Nanobody variants against ribosome-binding factor A

The surface this nanobody covered on bacterial ribosome-binding factor A ran across a beta sheet and onto the helices and loop beside it. It offered a mix of charged side chains, an aromatic ring and exposed strand backbone.

Target sequence: MRQNRPYKRTDRVSKQILEILCEILIRHIDLNYLGFVTFTSVQISPDLRNARVYYSILNPSKSWQQINDEINSHRKAFKKFMSPKLHLKNIPDLRFYRDERMEYGDRISKLFRDLELGDHDTEHR

Starting binder sequence: AVQLQASGGGFVQPGGSLRLSCAASGFTFSRYMMNWFRQAPGKEREFVSEITKNGGIYYYADSVKGRFTISRDNSKNTVYLQMNSLRAEDTATYYCAKDEHSPGSHTIQFYWGQGTQVTVSS

All structures and binding outcomes here were computed predictions, and none came from an assay. Residues are numbered sequentially along each chain, not by an antibody scheme. Each trial mutated the running best binder, beginning with the starting design.

Trial 1 made Y58G/Y59D in CDR2. Binder Tyr58 lay against target Gln65, with a backbone hydrogen bond between them. Binder Tyr59 rested on target Asn68, Arg95 and Tyr97 and hydrogen-bonded to Asn68 and the backbone of Phe96. Versus the running best, the pair was predicted to bind worse and was dropped. The variant could not be placed reliably on the target. Removing both rings probably cost packing and hydrogen bonds, though the mutations' effects could not be separated.

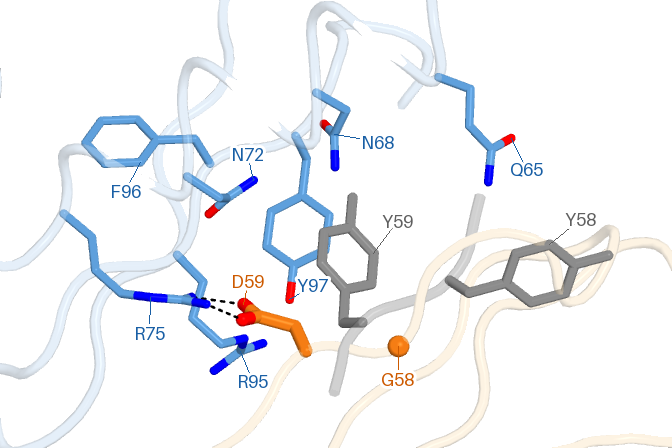
Y58G/Y59D, with old side chains in gray, new ones in orange and target residues, including Gln65, Asn68, Arg95 and Tyr97, in blue. In every panel, a dashed line is a polar contact in that particular model; only those that persist from model to model count as bonds in the text.

Trial 2 made N54S/S105T. Binder Asn54 in CDR2 had no lasting contact, and Ser105 in CDR3 only grazed target Gln43. Predicted binding afterward was about the same, so the running best stood. Ser54 brushed target Glu100, while Thr105 had no settled partner. Elsewhere, binder His101 met target Gln43 and binder His106 gained a backbone hydrogen bond to target Ser14. These conservative swaps at the rim apparently mattered little.

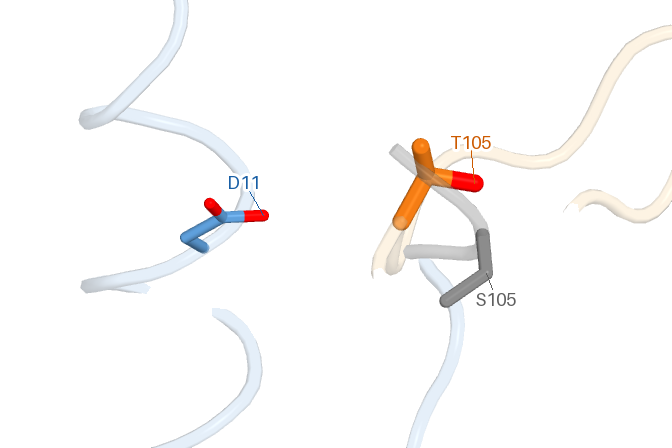
S105T, shown with target Asp11.

Trial 3 made H106P in CDR3. The histidine lay against target Asp11 and Ser14, hydrogen-bonded to the backbone of Val42 and paired backbone to backbone with Ile44. Following H106P, the modelled complex was about equally stable, and the mutation was not adopted. Proline sat against target Thr10 and Asp11 and kept the Ile44 bond, which its carbonyl can still accept. That backbone pairing may have mattered more than the histidine ring.

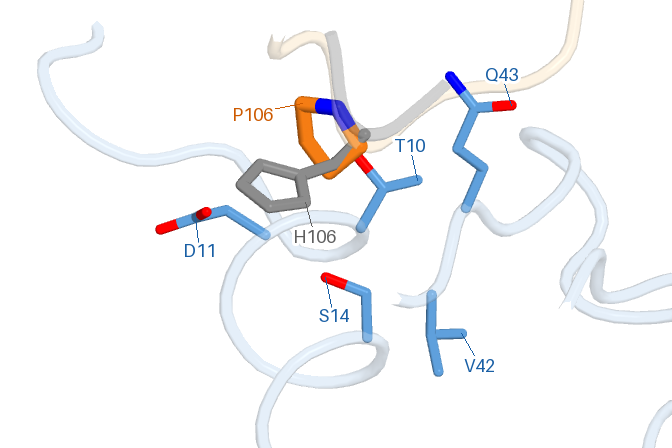
H106P among target Thr10, Asp11, Ser14, Val42 and Gln43.

Trial 4 made Q109E at a CDR3 glutamine with no regular target partner. The prediction put the variant on par with the running best, which stayed unchanged. Glutamate found no partner either, although binder His106 picked up a contact with target Lys15. The added charge presumably sat too far from the target to count.

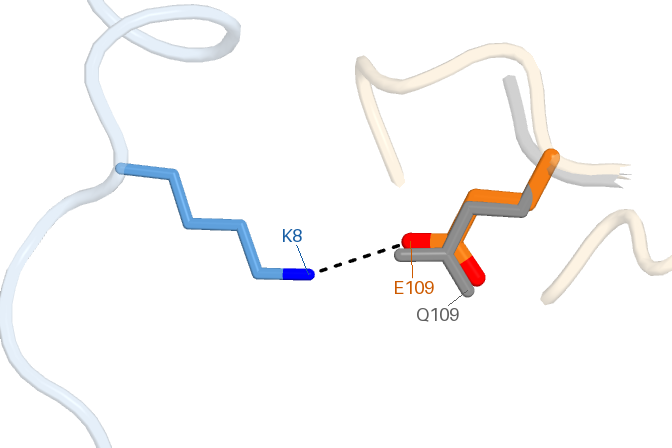
Q109E with target Lys8, the old binder laid onto the new pose.

Trial 5 made G56L/H106P. Binder Gly56 in CDR2 skimmed target Gln65, and His106 contacted target Asp11, Ser14, Val42 and Ile44. This variant was a keeper, predicted to bind better, and became the running best. Leu56 made a backbone hydrogen bond to target Gln65, while Pro106 again met target Thr10, Asp11 and Ile44. Binder Ile57 let go of target Trp64, and binder Tyr58 of target Gln65. Since H106P alone had been neutral, the gain plausibly came from leucine resettling CDR2, by itself or together with the proline.

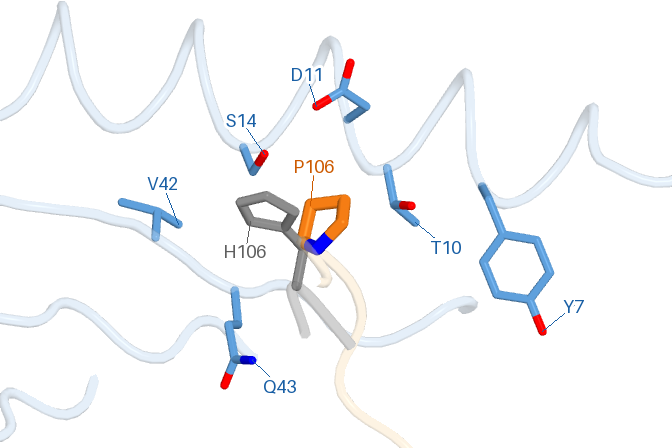
H106P with target Tyr7, Thr10, Asp11, Ser14, Val42 and Gln43.

Trial 6 made I108S in CDR3. The isoleucine nestled among target Gln43, Ile44, Ser45 and Arg52, and its backbone paired with that of Ile44. The variant was predicted to bind far less tightly than the running best and was discarded. Serine kept the pairing and added a hydrogen bond to the same backbone, but the side-chain packing vanished. Binder Pro106 also traded its contact with target Thr10 for a backbone bond to Ser14. A small polar group apparently could not replace the nonpolar bulk.

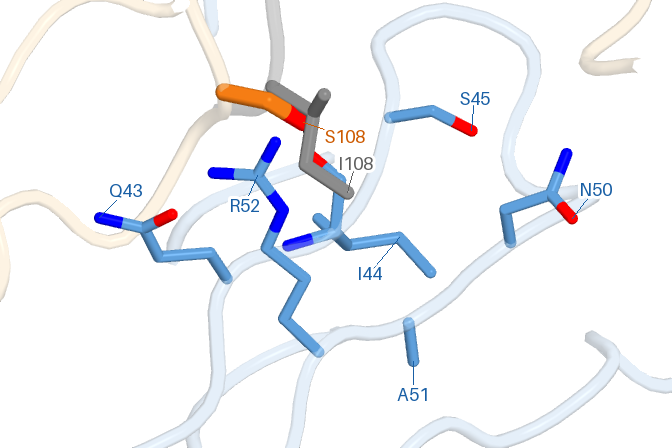
I108S beside target Gln43, Ile44, Ser45 and Arg52.

Trial 7 made Y58T/S102N/Q109E. Binder Tyr58 now had no persistent contact, while in CDR3 Ser102 grazed target Gln43 and Gln109 grazed target Tyr7. Versus the running best, the variant bound better in the prediction, and all three mutations were carried forward. Asn102 formed a backbone hydrogen bond to target Gln43, Thr58 stayed free, and Glu109 still only skimmed target Tyr7. The new bond was a possible explanation, but no variant isolated its contribution.

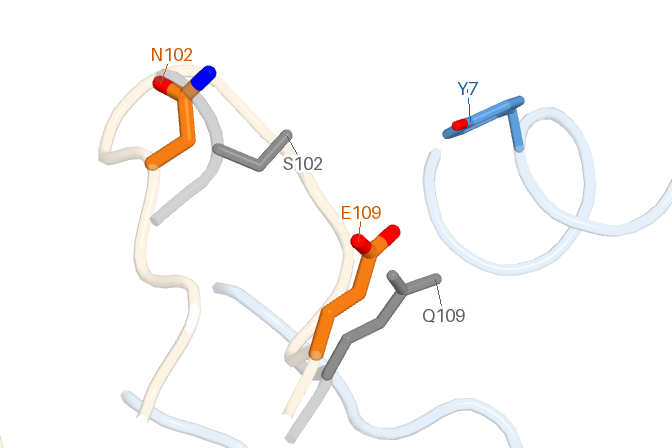
Q109E and S102N, shown with target Tyr7.

Trial 8 made Y59H/N102S. Binder Tyr59 lay on target Arg95 and Tyr97 and hydrogen-bonded to Asn68 and the Phe96 backbone, while binder Asn102 had its backbone bond to target Gln43. Computed binding after these mutations was far weaker, and they were rejected. No dependable pose emerged. Histidine is shorter than tyrosine and might not have reached the same partners, though the reversal at position 102 could also have contributed.

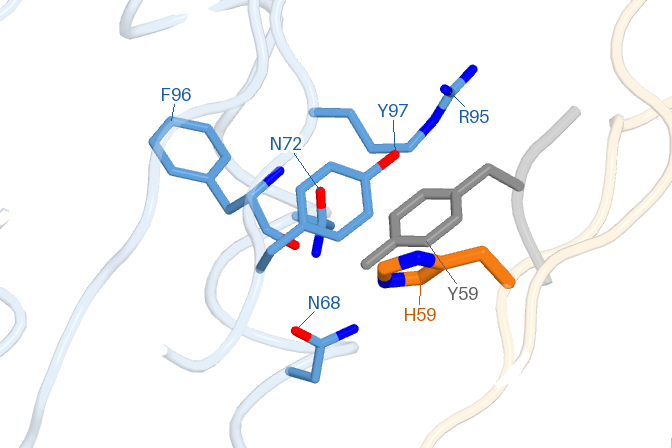
Y59H with target Asn68, Asn72, Arg95, Phe96 and Tyr97.

Trial 9 made K53N/H101L. Binder Lys53 in CDR2 formed a salt bridge with target Glu100, and His101 in CDR3 lightly touched target Tyr54. Following the pair, the complex was predicted to be far less stable, so the running best stood. Neither new residue held a contact, and binder Leu56 lost its bond to target Gln65. The missing salt bridge was a likely cost, and leucine may have suited its polar surroundings poorly, but the blame could not be divided.

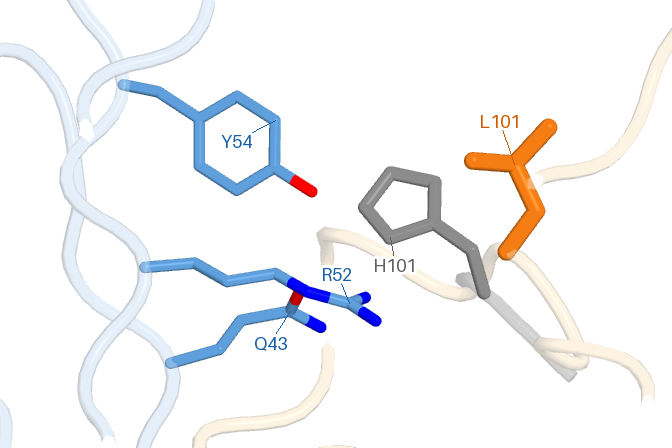
H101L near target Gln43, Arg52 and Tyr54.

Trial 10 made E50M/H101E. Binder Glu50 in CDR2 formed a salt bridge with target Arg52 and both touched and hydrogen-bonded to Tyr97. Binder His101 just reached target Tyr54. As a binder, the variant was expected to be far inferior to the running best and was set aside. Its position on the target was too uncertain to read contacts from. Methionine cannot reproduce a carboxylate's interactions, and an acid at position 101 presumably failed to compensate or did harm of its own.

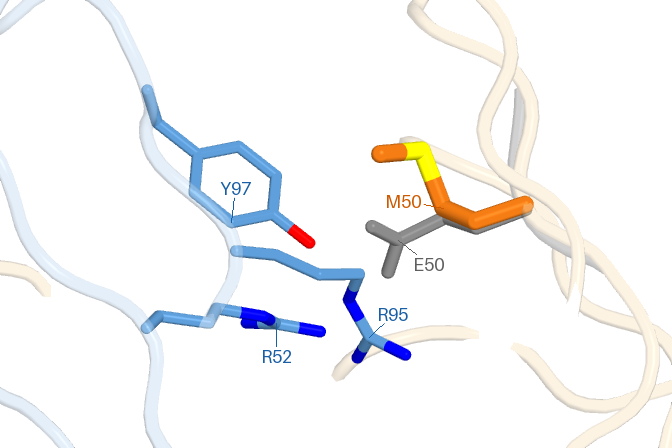
E50M with target Arg52, Arg95 and Tyr97, the variant laid onto the earlier design's pose.

Trial 11 made H101S alone, replacing the same histidine that brushed target Tyr54. This one was a keeper, with better predicted binding, and became the running best. Ser101 hydrogen-bonded to target Arg52, which already had salt bridges to binder Glu50 and Asp99. A small hydroxyl side chain probably fitted beside the arginine in a way the bulkier ring had not.

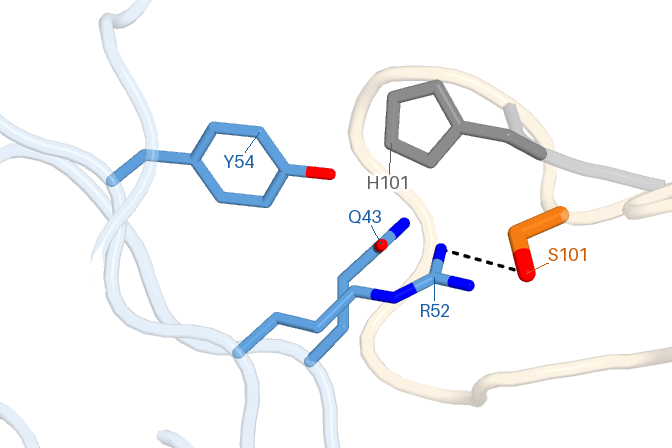
H101S near target Gln43, Arg52 and Tyr54.

Trial 12 made N35Q/P106R/T107W. Binder Asn35 in CDR1 grazed target Arg52. In CDR3, Pro106 contacted target Thr10, Asp11 and Ile44, while Thr107 lay against target Thr10 and Pro46 and hydrogen-bonded to the former. The variant was modelled to bind far less tightly than the running best and was dropped. Gln35 still only grazed the arginine. Arg106 kept the Ile44 bond, touched target Ser14 and Lys15, and formed a salt bridge with Asp11. Trp107 lay on target Arg5 and Tyr7 instead of the threonine's partners, and binder Ser101 lost its bond to target Arg52. The larger residues may together have displaced CDR3, outweighing the new salt bridge.

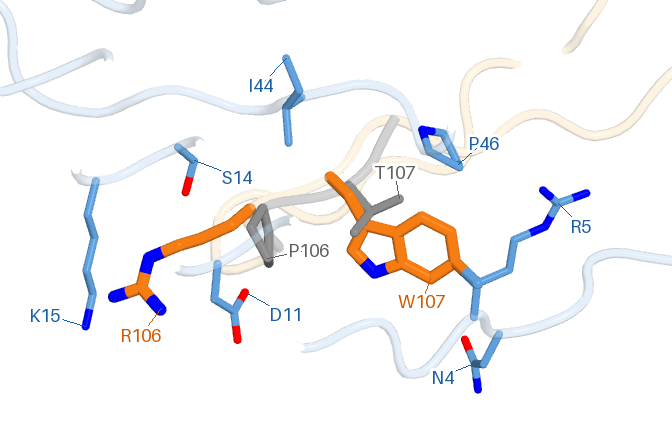
P106R and T107W with target residues including Arg5, Asp11, Ser14, Lys15, Ile44 and Pro46.

Trial 13 made N102Y/G104D in CDR3. Binder Asn102 had a backbone bond to target Gln43, and Gly104 skimmed target Arg101. Versus the running best, the variant was predicted to bind about equally well and was not retained. Tyr102 preserved the bond, and Asp104 leaned on target Arg125. A bond made through the backbone can survive a change of side chain, which may explain the tolerance.

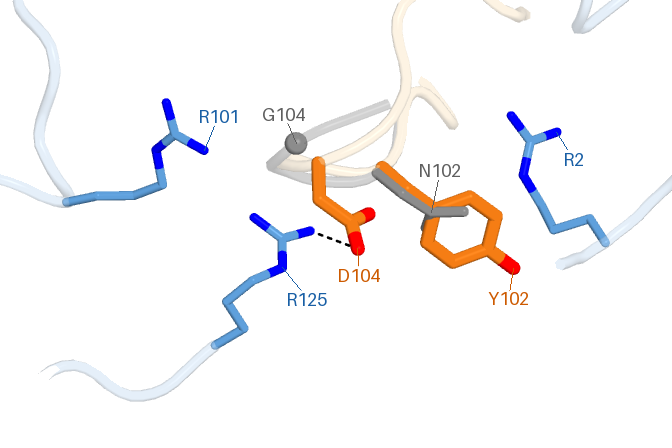
N102Y/G104D with target Arg2, Arg101 and Arg125.

Trial 14 made D99E, at the CDR3 aspartate that formed a salt bridge with target Arg52. Predicted binding after D99E was far weaker, so aspartate stayed. Glutamate kept the salt bridge, but binder Ser101 lost its hydrogen bond to the same arginine. One extra methylene seemingly disturbed the arrangement, even with the charge unchanged.

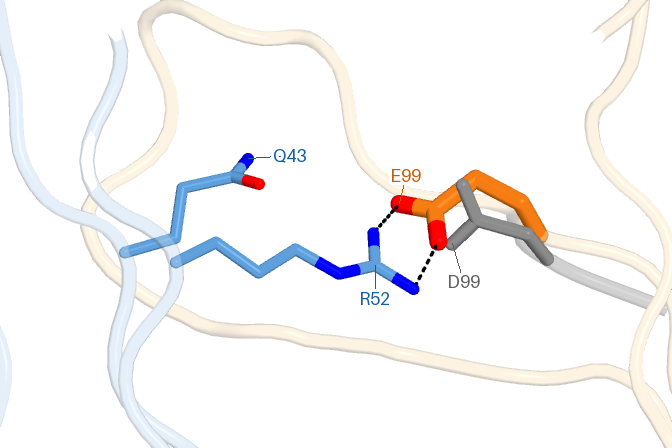
D99E beside target Gln43 and Arg52.

Trial 15 made E50Y/I108M. Binder Glu50 engaged target Arg52 and Tyr97, and binder Ile108 sat among target Gln43, Ile44, Ser45 and Arg52. Following these mutations, the computed complex was far less stable, and neither was kept. There was no trustworthy pose to inspect. Losing the acid, exchanging a branched side chain for a flexible one, or both could have been responsible.

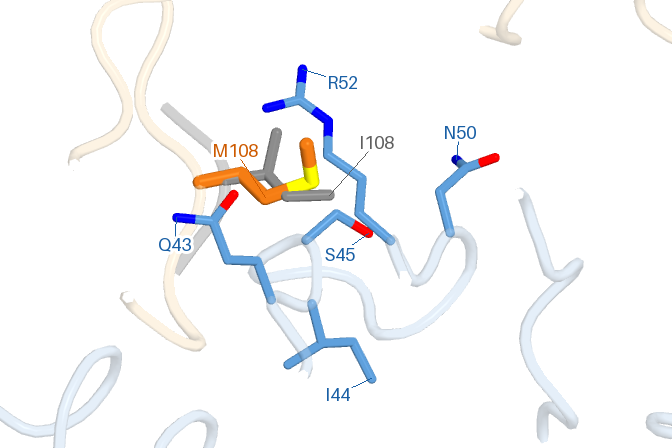
I108M with target Gln43, Ile44, Ser45, Asn50 and Arg52, the variant laid onto the earlier design's pose.

Trial 16 made D99E/T107L. Binder Asp99 paired with target Arg52, while Thr107 touched target Thr10 and Pro46 and hydrogen-bonded to Thr10. The prediction made this binder far inferior to the running best, which was retained. Glu99 kept the salt bridge and pressed against the arginine, and Leu107 kept the packing without the hydrogen bond. D99E had been very costly alone and could account for the result, leaving the leucine's effect unclear.

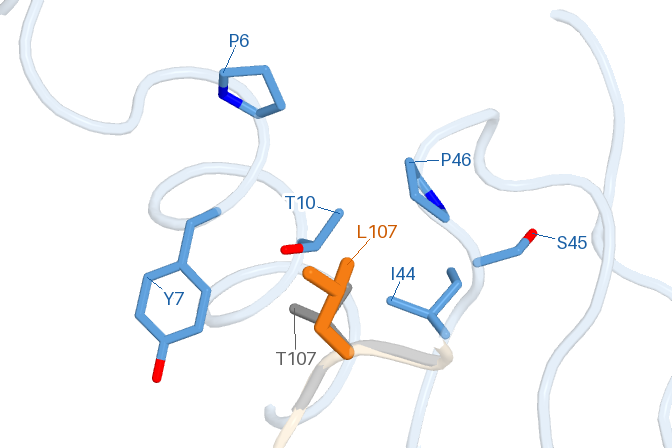
T107L with target residues including Tyr7, Thr10, Ile44 and Pro46.

The overall best was the design from trial 11, carrying G56L/Y58T/H101S/S102N/H106P/Q109E. It was predicted to bind far better than the start, and its interface was modelled with confidence.

Its sequence: AVQLQASGGGFVQPGGSLRLSCAASGFTFSRYMMNWFRQAPGKEREFVSEITKNGLITYYADSVKGRFTISRDNSKNTVYLQMNSLRAEDTATYYCAKDESNPGSPTIEFYWGQGTQVTVSS

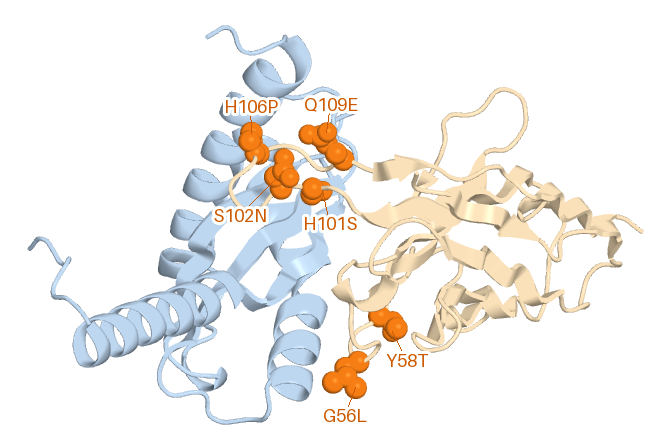
The whole final complex, with the target in pale blue, the binder in pale orange and side chains that differ from the start as orange spheres.

The predictions favored a binder that surrounded target Arg52 with well-fitted polar groups: glutamate at binder position 50, the shorter aspartate at 99 and a small serine at 101. They also favored isoleucine at 108, supplying nonpolar bulk while the backbones of binder positions 106 and 108 paired with target Ile44. Single mutations supported the choices at 99, 101 and 108. The case for binder Glu50 rested on contacts and combined mutations, as did those for Tyr59 against target Asn68, Arg95 and Tyr97, Lys53 opposite target Glu100, and Thr107 beside target Thr10. Leucine at binder position 56 accompanied a predicted gain.

There was more freedom at binder positions 54, 102, 104, 105 and 109, and position 106 accepted histidine or proline. The predictions argued against lengthening the acid at 99 or making 108 small and polar, and against combinations that removed Glu50, Lys53 or Tyr59 or crowded 106 and 107 with large side chains.